Minibinder design against a CopG domain-containing protein

The target was a ribbon-helix-helix protein of the CopG type, and the sequence used may represent one domain of it. The site lay along its largely helical C-terminal half, where hydrophobic side chains flank an acidic stretch.

Target sequence: MGTLNVRTDQAMETALAKLTEGTGRTRSDAVRYAVLRTYKELLLEQATADAERLAADPDDQAEMLAIQRFMGVA

Starting binder, 86 residues: MDKKTIIIILKRLGQLTGNPELIEKLIKKVENGEFTYEDLEEPYRLAKQVLRYYKQNDSIKDSERRKDAIALLERFLEFLELERQQ

Modelled complex:
Amino acid sequence: MGTLNVRTDQAMETALAKLTEGTGRTRSDAVRYAVLRTYKELLLEQATADAERLAADPDDQAEMLAIQRFMGVA
Amino acid sequence: MDKKTIIIILKRLGQLTGNPELIEKLIKKVENGEFTYEDLEEPYRLAKQVLRYYKQNDSIKDSERRKDAIALLERFLEFLELERQQ
């Protein structure tokens, strides 16, 4: 739990007004949502890049089958 | 957000764990927009199992493929944790 203090400019104030207008959300809620949404998007982008590198590796399929074998015994 | 990415990860988990029926059910929910945070429990559990195997199995050589597979799972787990907290 913490507090965040941020200096704003006109572009940020306009965005905050639009994100809170008529929604019942506070400015703090809007910032929290935007930060968490951005981070979740980054995580999925990075996961996609990882998956693409794995798909390009011809030995990946053999490794997945080996892991499946161990998981199935457990 | 990105249904495509989530489906790719779920398909990989189904293959890695030998649970294609359960994963296919979750993929259908993602496609239909019916996916909820309660549906995250099974993929969370499966991803942790596979990650534990990668980290505990001394016979797996340290390689770029292993690093990528671990990173993929760790990013997915963190994504799921953030979804649970909403």

Every structure and binding outcome described here came from computational prediction, with nothing measured. Each mutant was made from the template, the best design up to that point, and compared with it. Edits always refer to binder residues.

In Ile9Thr+Arg65Ser, the isoleucine on helix 1 had only grazed target Ala47, while the arginine on helix 4 had formed salt bridges with target Asp57 and Glu63. The mutant came out behind in the prediction. Ser65 still touched target Asp57 and Asp60 but had no charge to offer them, and a new bridge from binder Arg66 to target Glu63 apparently did not compensate.

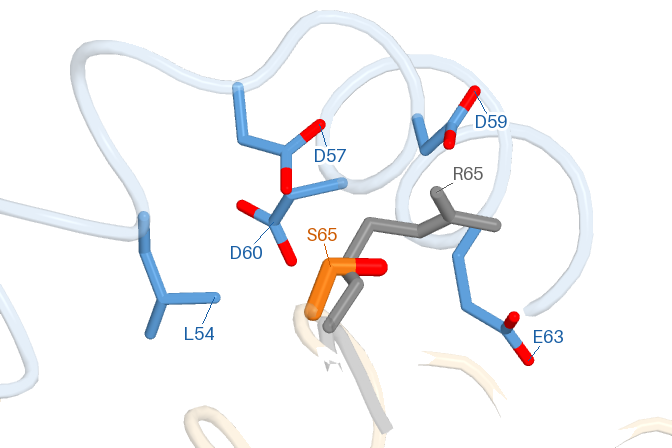
Arg65Ser near target Asp57, Asp60 and Glu63, with the old side chain gray, the new one orange and target residues blue. These views use one predicted model apiece and draw its polar contacts as dashes; the text counts only contacts that most of the models share.

Val50Phe+Arg65Met+Ala69Met replaced the same arginine, a helix 3 valine that brushed target Met71, and an alanine resting on target Leu54. It also came out behind. Phe50 lay against target Ile67 and Met71, and both methionines met target Leu54. The added hydrophobic contact probably could not replace the lost salt bridges.

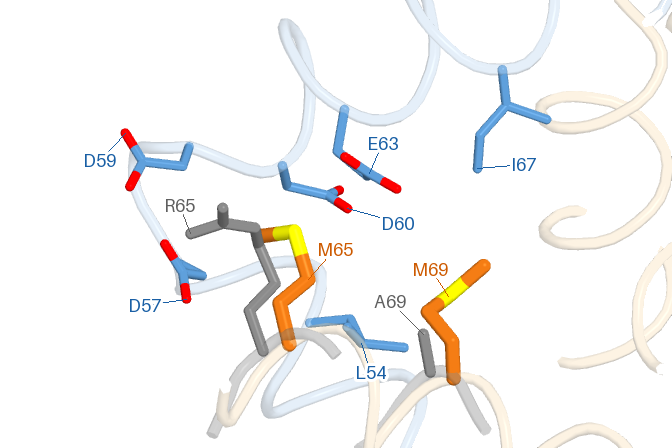
Arg65Met+Ala69Met with target Leu54, Asp57, Asp60 and Glu63.

Arg65Ala+Leu72Val+Phe79Asn shortened three side chains on helix 4: the arginine, a leucine against target Ala47, Asp50 and Ala51, and a phenylalanine against target Lys40 and Leu44. The prediction put it behind the template. Ala65 hardly reached the target, Val72 lost a backbone hydrogen bond with target Asp50, and Asn79 bonded to the backbone of target Lys40. Lost charge and lost hydrophobic bulk may both have contributed.

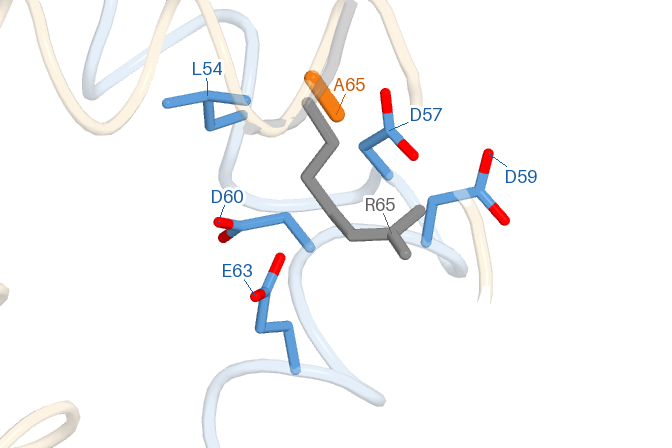
Arg65Ala beside target Leu54, Asp57, Asp60 and Glu63.

Before Arg12Leu+Gln49Val, the helix 1 arginine touched target Leu54 and Met64 and paired with target Asp60, and the glutamine touched target Met71. This mutant came out behind. Val49 reached target Phe70 and Met71, but Leu12 kept only target Leu54, suggesting that the arginine's reach and charge were useful.

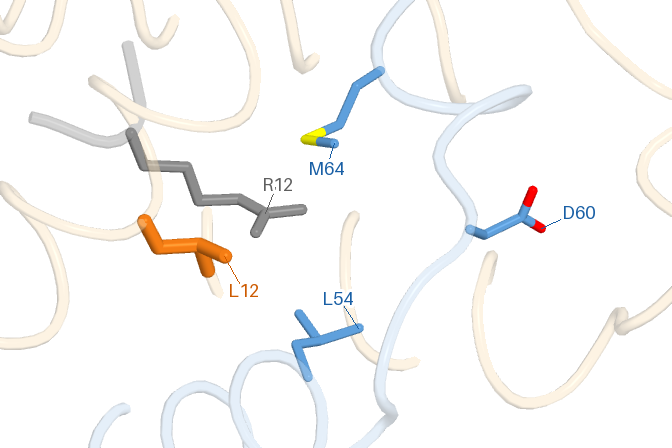
Arg12Leu with target Leu54, Asp60 and Met64.

Ile8Thr+Asp68Ala changed an isoleucine that skimmed target Ala51 and a helix 4 aspartate that bridged to target Arg53 but also sat near target Asp50. It came out ahead in the prediction and became the template. Thr8 met target Thr48, and Ala68 stayed on target Leu54. Relieving repulsion between the aspartates may have outweighed the lost bridge, although neither edit was tried alone.

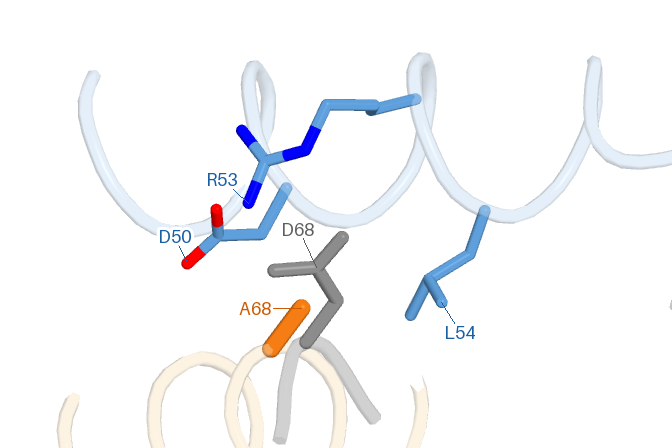
Asp68Ala beside target Asp50, Arg53 and Leu54.

Arg65Lys+Ala68Leu+Phe79Ala altered the arginine, now paired with target Asp57, Asp60 and Glu63, the alanine on target Leu54, and the ring covering target Lys40, Leu43 and Leu44. It came out far behind. Leu68 added contact with target Asp50 and Arg53, but Lys65 missed target Asp60 and Ala79 lost target Lys40. Removing the large ring was one plausible cause.

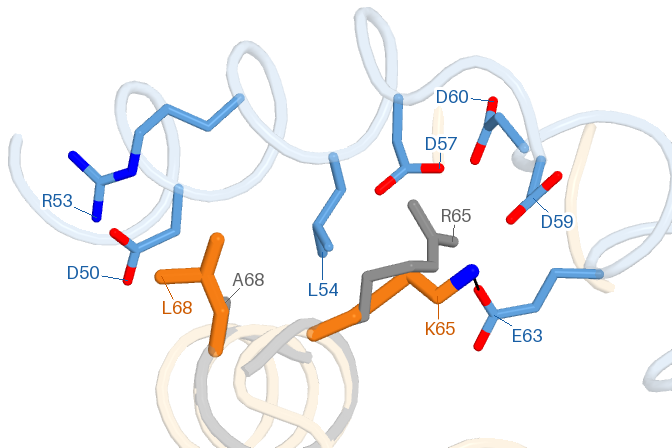
Arg65Lys+Ala68Leu among target Asp50, Arg53, Leu54, Asp57 and Glu63.

In Leu16Ile+Leu46Glu+Ala69Pro, binder Leu16 had rested on target Met64, while the other two lightly touched target Met71 and Leu54, respectively. The prediction placed the mutant far behind. Ile16 gained target Ile67 and Gln68, Pro69 met target Leu54, and Glu46 found no lasting partner. These contacts explained little; proline may have strained helix 4, or glutamate may have disturbed hydrophobic packing.

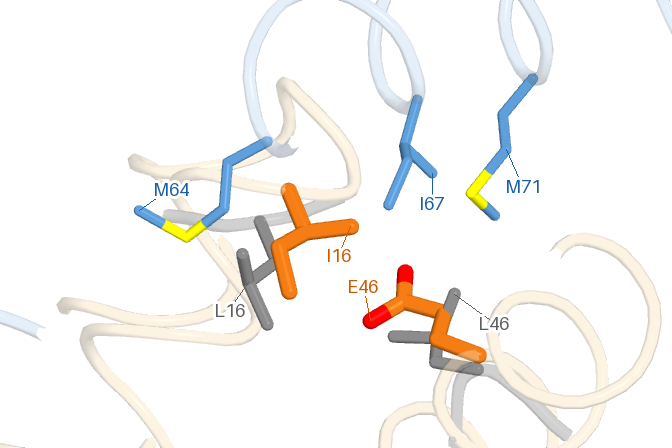
Leu16Ile+Leu46Glu with target Met64, Ile67 and Met71.

Ile9Glu+Leu46Ile+Leu82Ser replaced an isoleucine on target Leu44 and Ala47, the leucine near target Met71, and a helix 4 leucine on target Tyr39 and Lys40. It came out far behind, and the binder could not be placed reliably on the target. Putting polar groups at two hydrophobic contacts was a likely cause.

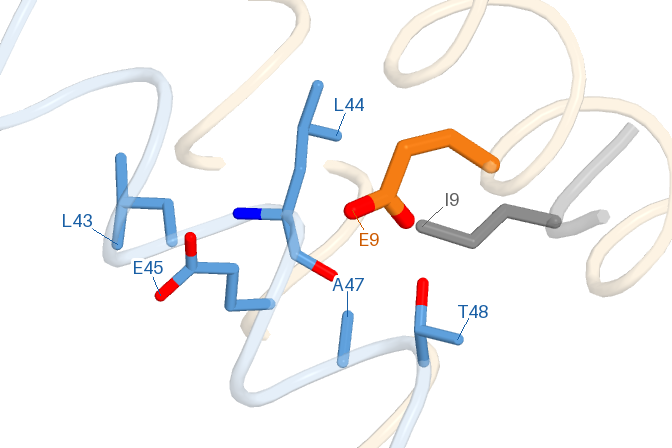
Ile9Glu, overlaid on the template's pose, near target Leu44, Glu45 and Ala47.

Gln49Leu+Tyr53Lys edited helix 3, where the glutamine touched target Met71 and the tyrosine lay across target Ala66, Ile67 and Phe70. The mutant came out about level and was not kept. Leu49 held target Met71, and Lys53 lay along target Phe70 and Met71, so this patch seemed to accept different side chains.

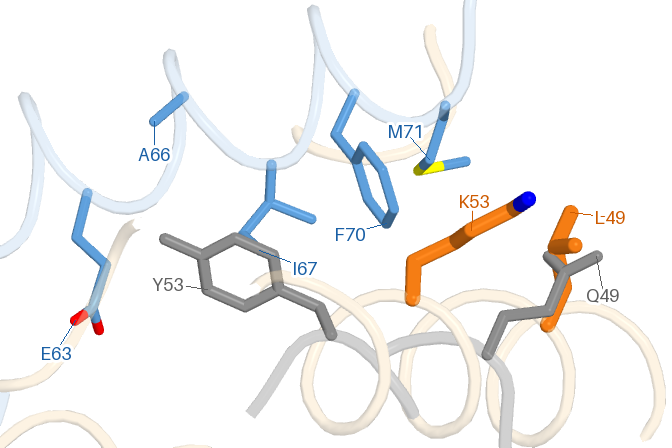
Gln49Leu+Tyr53Lys with target Ala66, Ile67, Phe70 and Met71.

In Phe76Leu+Glu83Gln, the phenylalanine had made only glancing contact with target Leu44, and the glutamate had paired with target Lys40. The result came out behind. Leu76 had no consistent target contact, and Gln83 reduced the salt bridge to a hydrogen bond, probably a poorer match for the charged lysine.

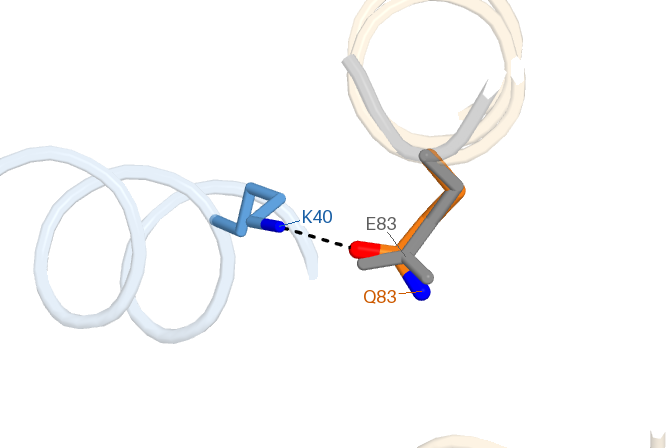
Glu83Gln beside target Lys40.

Arg12Tyr+Gln15Arg+Arg52Lys changed the arginine paired with target Asp60, a glutamine with a backbone hydrogen bond to target Gln68, and an arginine on target Phe70. It came out behind in the prediction. Tyr12 touched only target Leu54, Arg15 took over the bridge to target Asp60, and Lys52 stayed on target Phe70. Moving the charge one helical turn apparently did not substitute for binder Arg12.

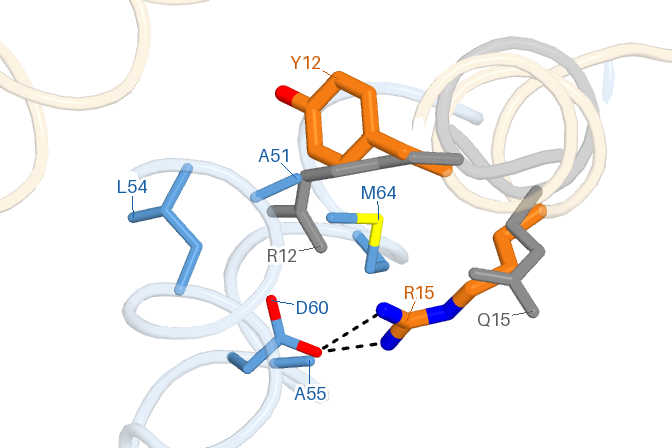
Arg12Tyr+Gln15Arg near target Leu54, Asp60 and Met64.

Arg65Tyr+Glu78Asp replaced the arginine in the target's acidic stretch and a glutamate hydrogen-bonded to target Tyr39. This pair came out far behind. Tyr65 hydrogen-bonded to target Asp60 but made no salt bridges, and the shorter Asp78 touched only target Leu43. Both losses plausibly mattered.

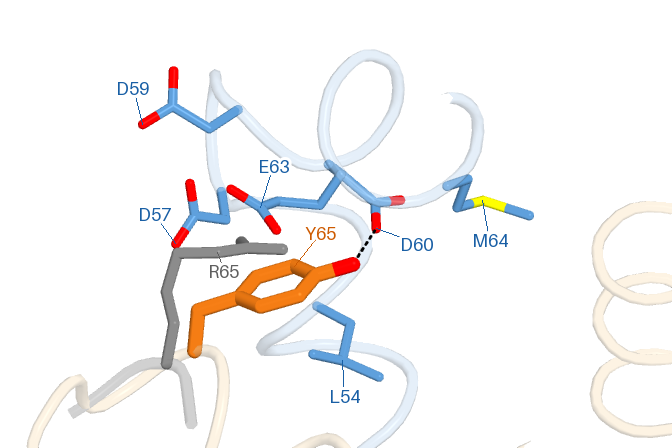
Arg65Tyr with target Leu54, Asp57, Asp60 and Glu63.

In Thr5His+Ile6Leu+Leu46Ile, the threonine had rested on target Leu44, while the other two only brushed target Leu44 and Met71, respectively. The mutant came out ahead, and all three edits entered the template. His5 spread across target Leu44, Glu45 and Thr48, with a backbone hydrogen bond to the last, while Leu6 and Ile46 stayed marginal. Broader contact by helix 1 may have helped, but the edits' effects could not be separated.

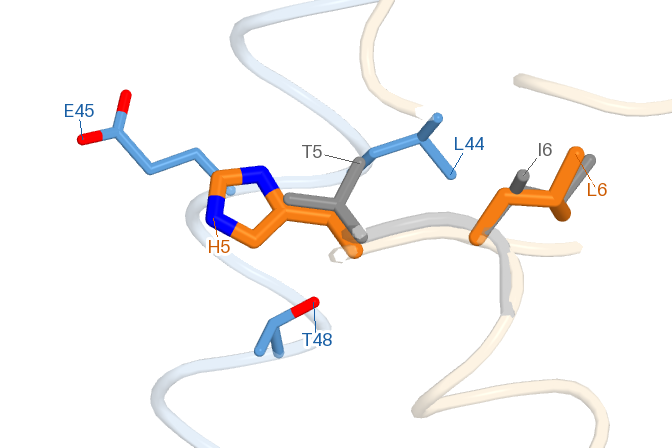
Thr5His+Ile6Leu beside target Leu44, Glu45 and Thr48.

Arg12Tyr+Arg75Asn removed two arginines, the first paired with target Asp60 and the second, on helix 4, paired with target Asp50 and hydrogen-bonded to target Gln46. The prediction left it far behind. Tyr12 lay on target Ala51, Leu54 and Met64, and Asn75 reached only target Leu43. Losing both salt bridges was the likely cost.

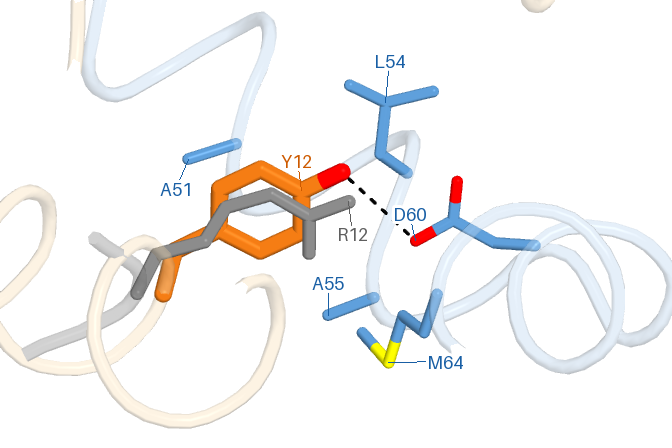
Arg12Tyr among target Ala51, Leu54, Asp60 and Met64.

Leu16Ala+Ala71Ser changed a leucine on target Met64 and Ile67 and an alanine just within reach of target Asp50. It came out roughly even, and the template stayed. Ala16 retained only faint contacts, while Ser71 hydrogen-bonded to target Asp50. Either the leucine contributed little or the new bond offset its loss.

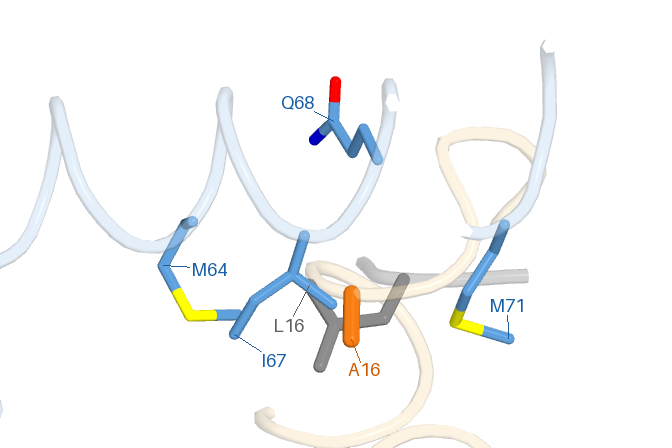
Leu16Ala with target Met64, Ile67, Gln68 and Met71.

Ile9Thr+Val50Met+Arg75Asn replaced the isoleucine on target Leu44 and Ala47, the valine on target Ile67, and the arginine paired with target Asp50. It came out far behind, with no dependable model of the complex. New contacts could not be read, but Ile9Thr and Arg75Asn had each appeared in a mutant that fell behind, making them plausible causes.

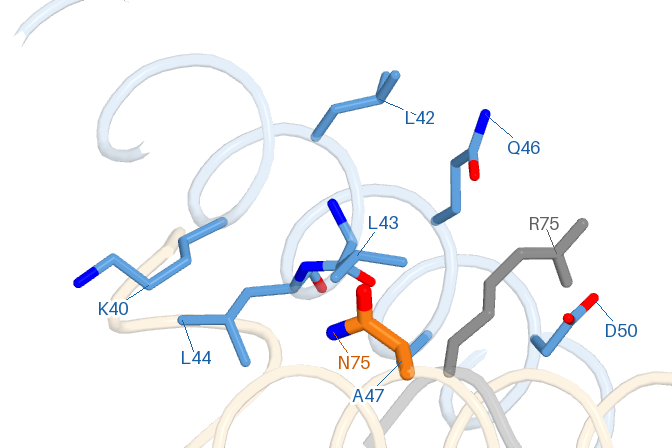
Arg75Asn, overlaid on the template's pose, near target Leu43, Gln46 and Asp50.

Arg12Tyr+Asn19Tyr changed the arginine paired with target Asp60 and a loop asparagine with no regular target contact. It came out behind in the prediction. Tyr12 hydrogen-bonded to target Asp60 and Tyr19 reached target Val73, but these gains seemingly did not repay the lost salt bridge.

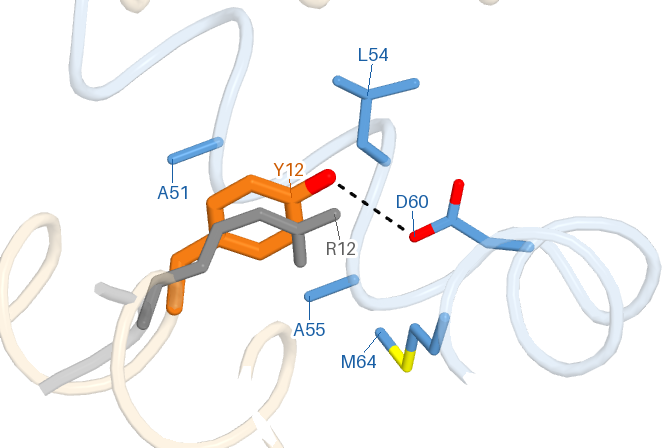
Arg12Tyr beside target Ala51, Leu54, Ala55 and Asp60.

The best design carried Thr5His+Ile6Leu+Ile8Thr+Leu46Ile+Asp68Ala. It came out far ahead of the start in the prediction, with a confidently modelled interface.

Final binder: MDKKHLITILKRLGQLTGNPELIEKLIKKVENGEFTYEDLEEPYRIAKQVLRYYKQNDSIKDSERRKAAIALLERFLEFLELERQQ

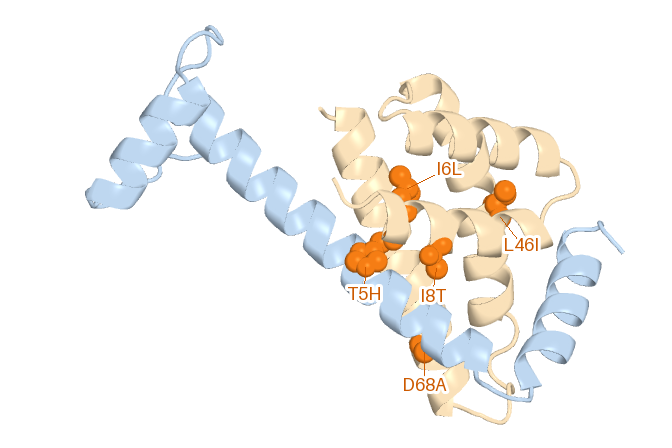
The final complex, with the target pale blue, the binder pale orange and side chains that differ from the start as orange spheres.

The predictions favored a binder that met the target's acidic residues with arginines: Arg12 against target Asp60, Arg65 against target Asp57 and Glu63, and Arg75 against target Asp50. Every mutant replacing one came out behind, even with lysine at position 65, although other edits always came along. Further along helix 4, they favored glutamates at 78 and 83, facing target Tyr39 and Lys40.

Hydrophobic contact came from binder Ile9, Leu72, Phe79 and Leu82, along the target helix from Tyr39 to Ala51. The favored combinations also placed histidine at 5, threonine at 8 and a small, neutral residue at 68. Binder positions 16, 49 and 53, facing the target's hydrophobic C-terminal patch, appeared more tolerant. The predictions argued against small or polar replacements at 9, 79 and 82 and against trading salt bridges for extra packing, and more tentatively against proline within helix 4 or an acidic side chain beside target Asp50.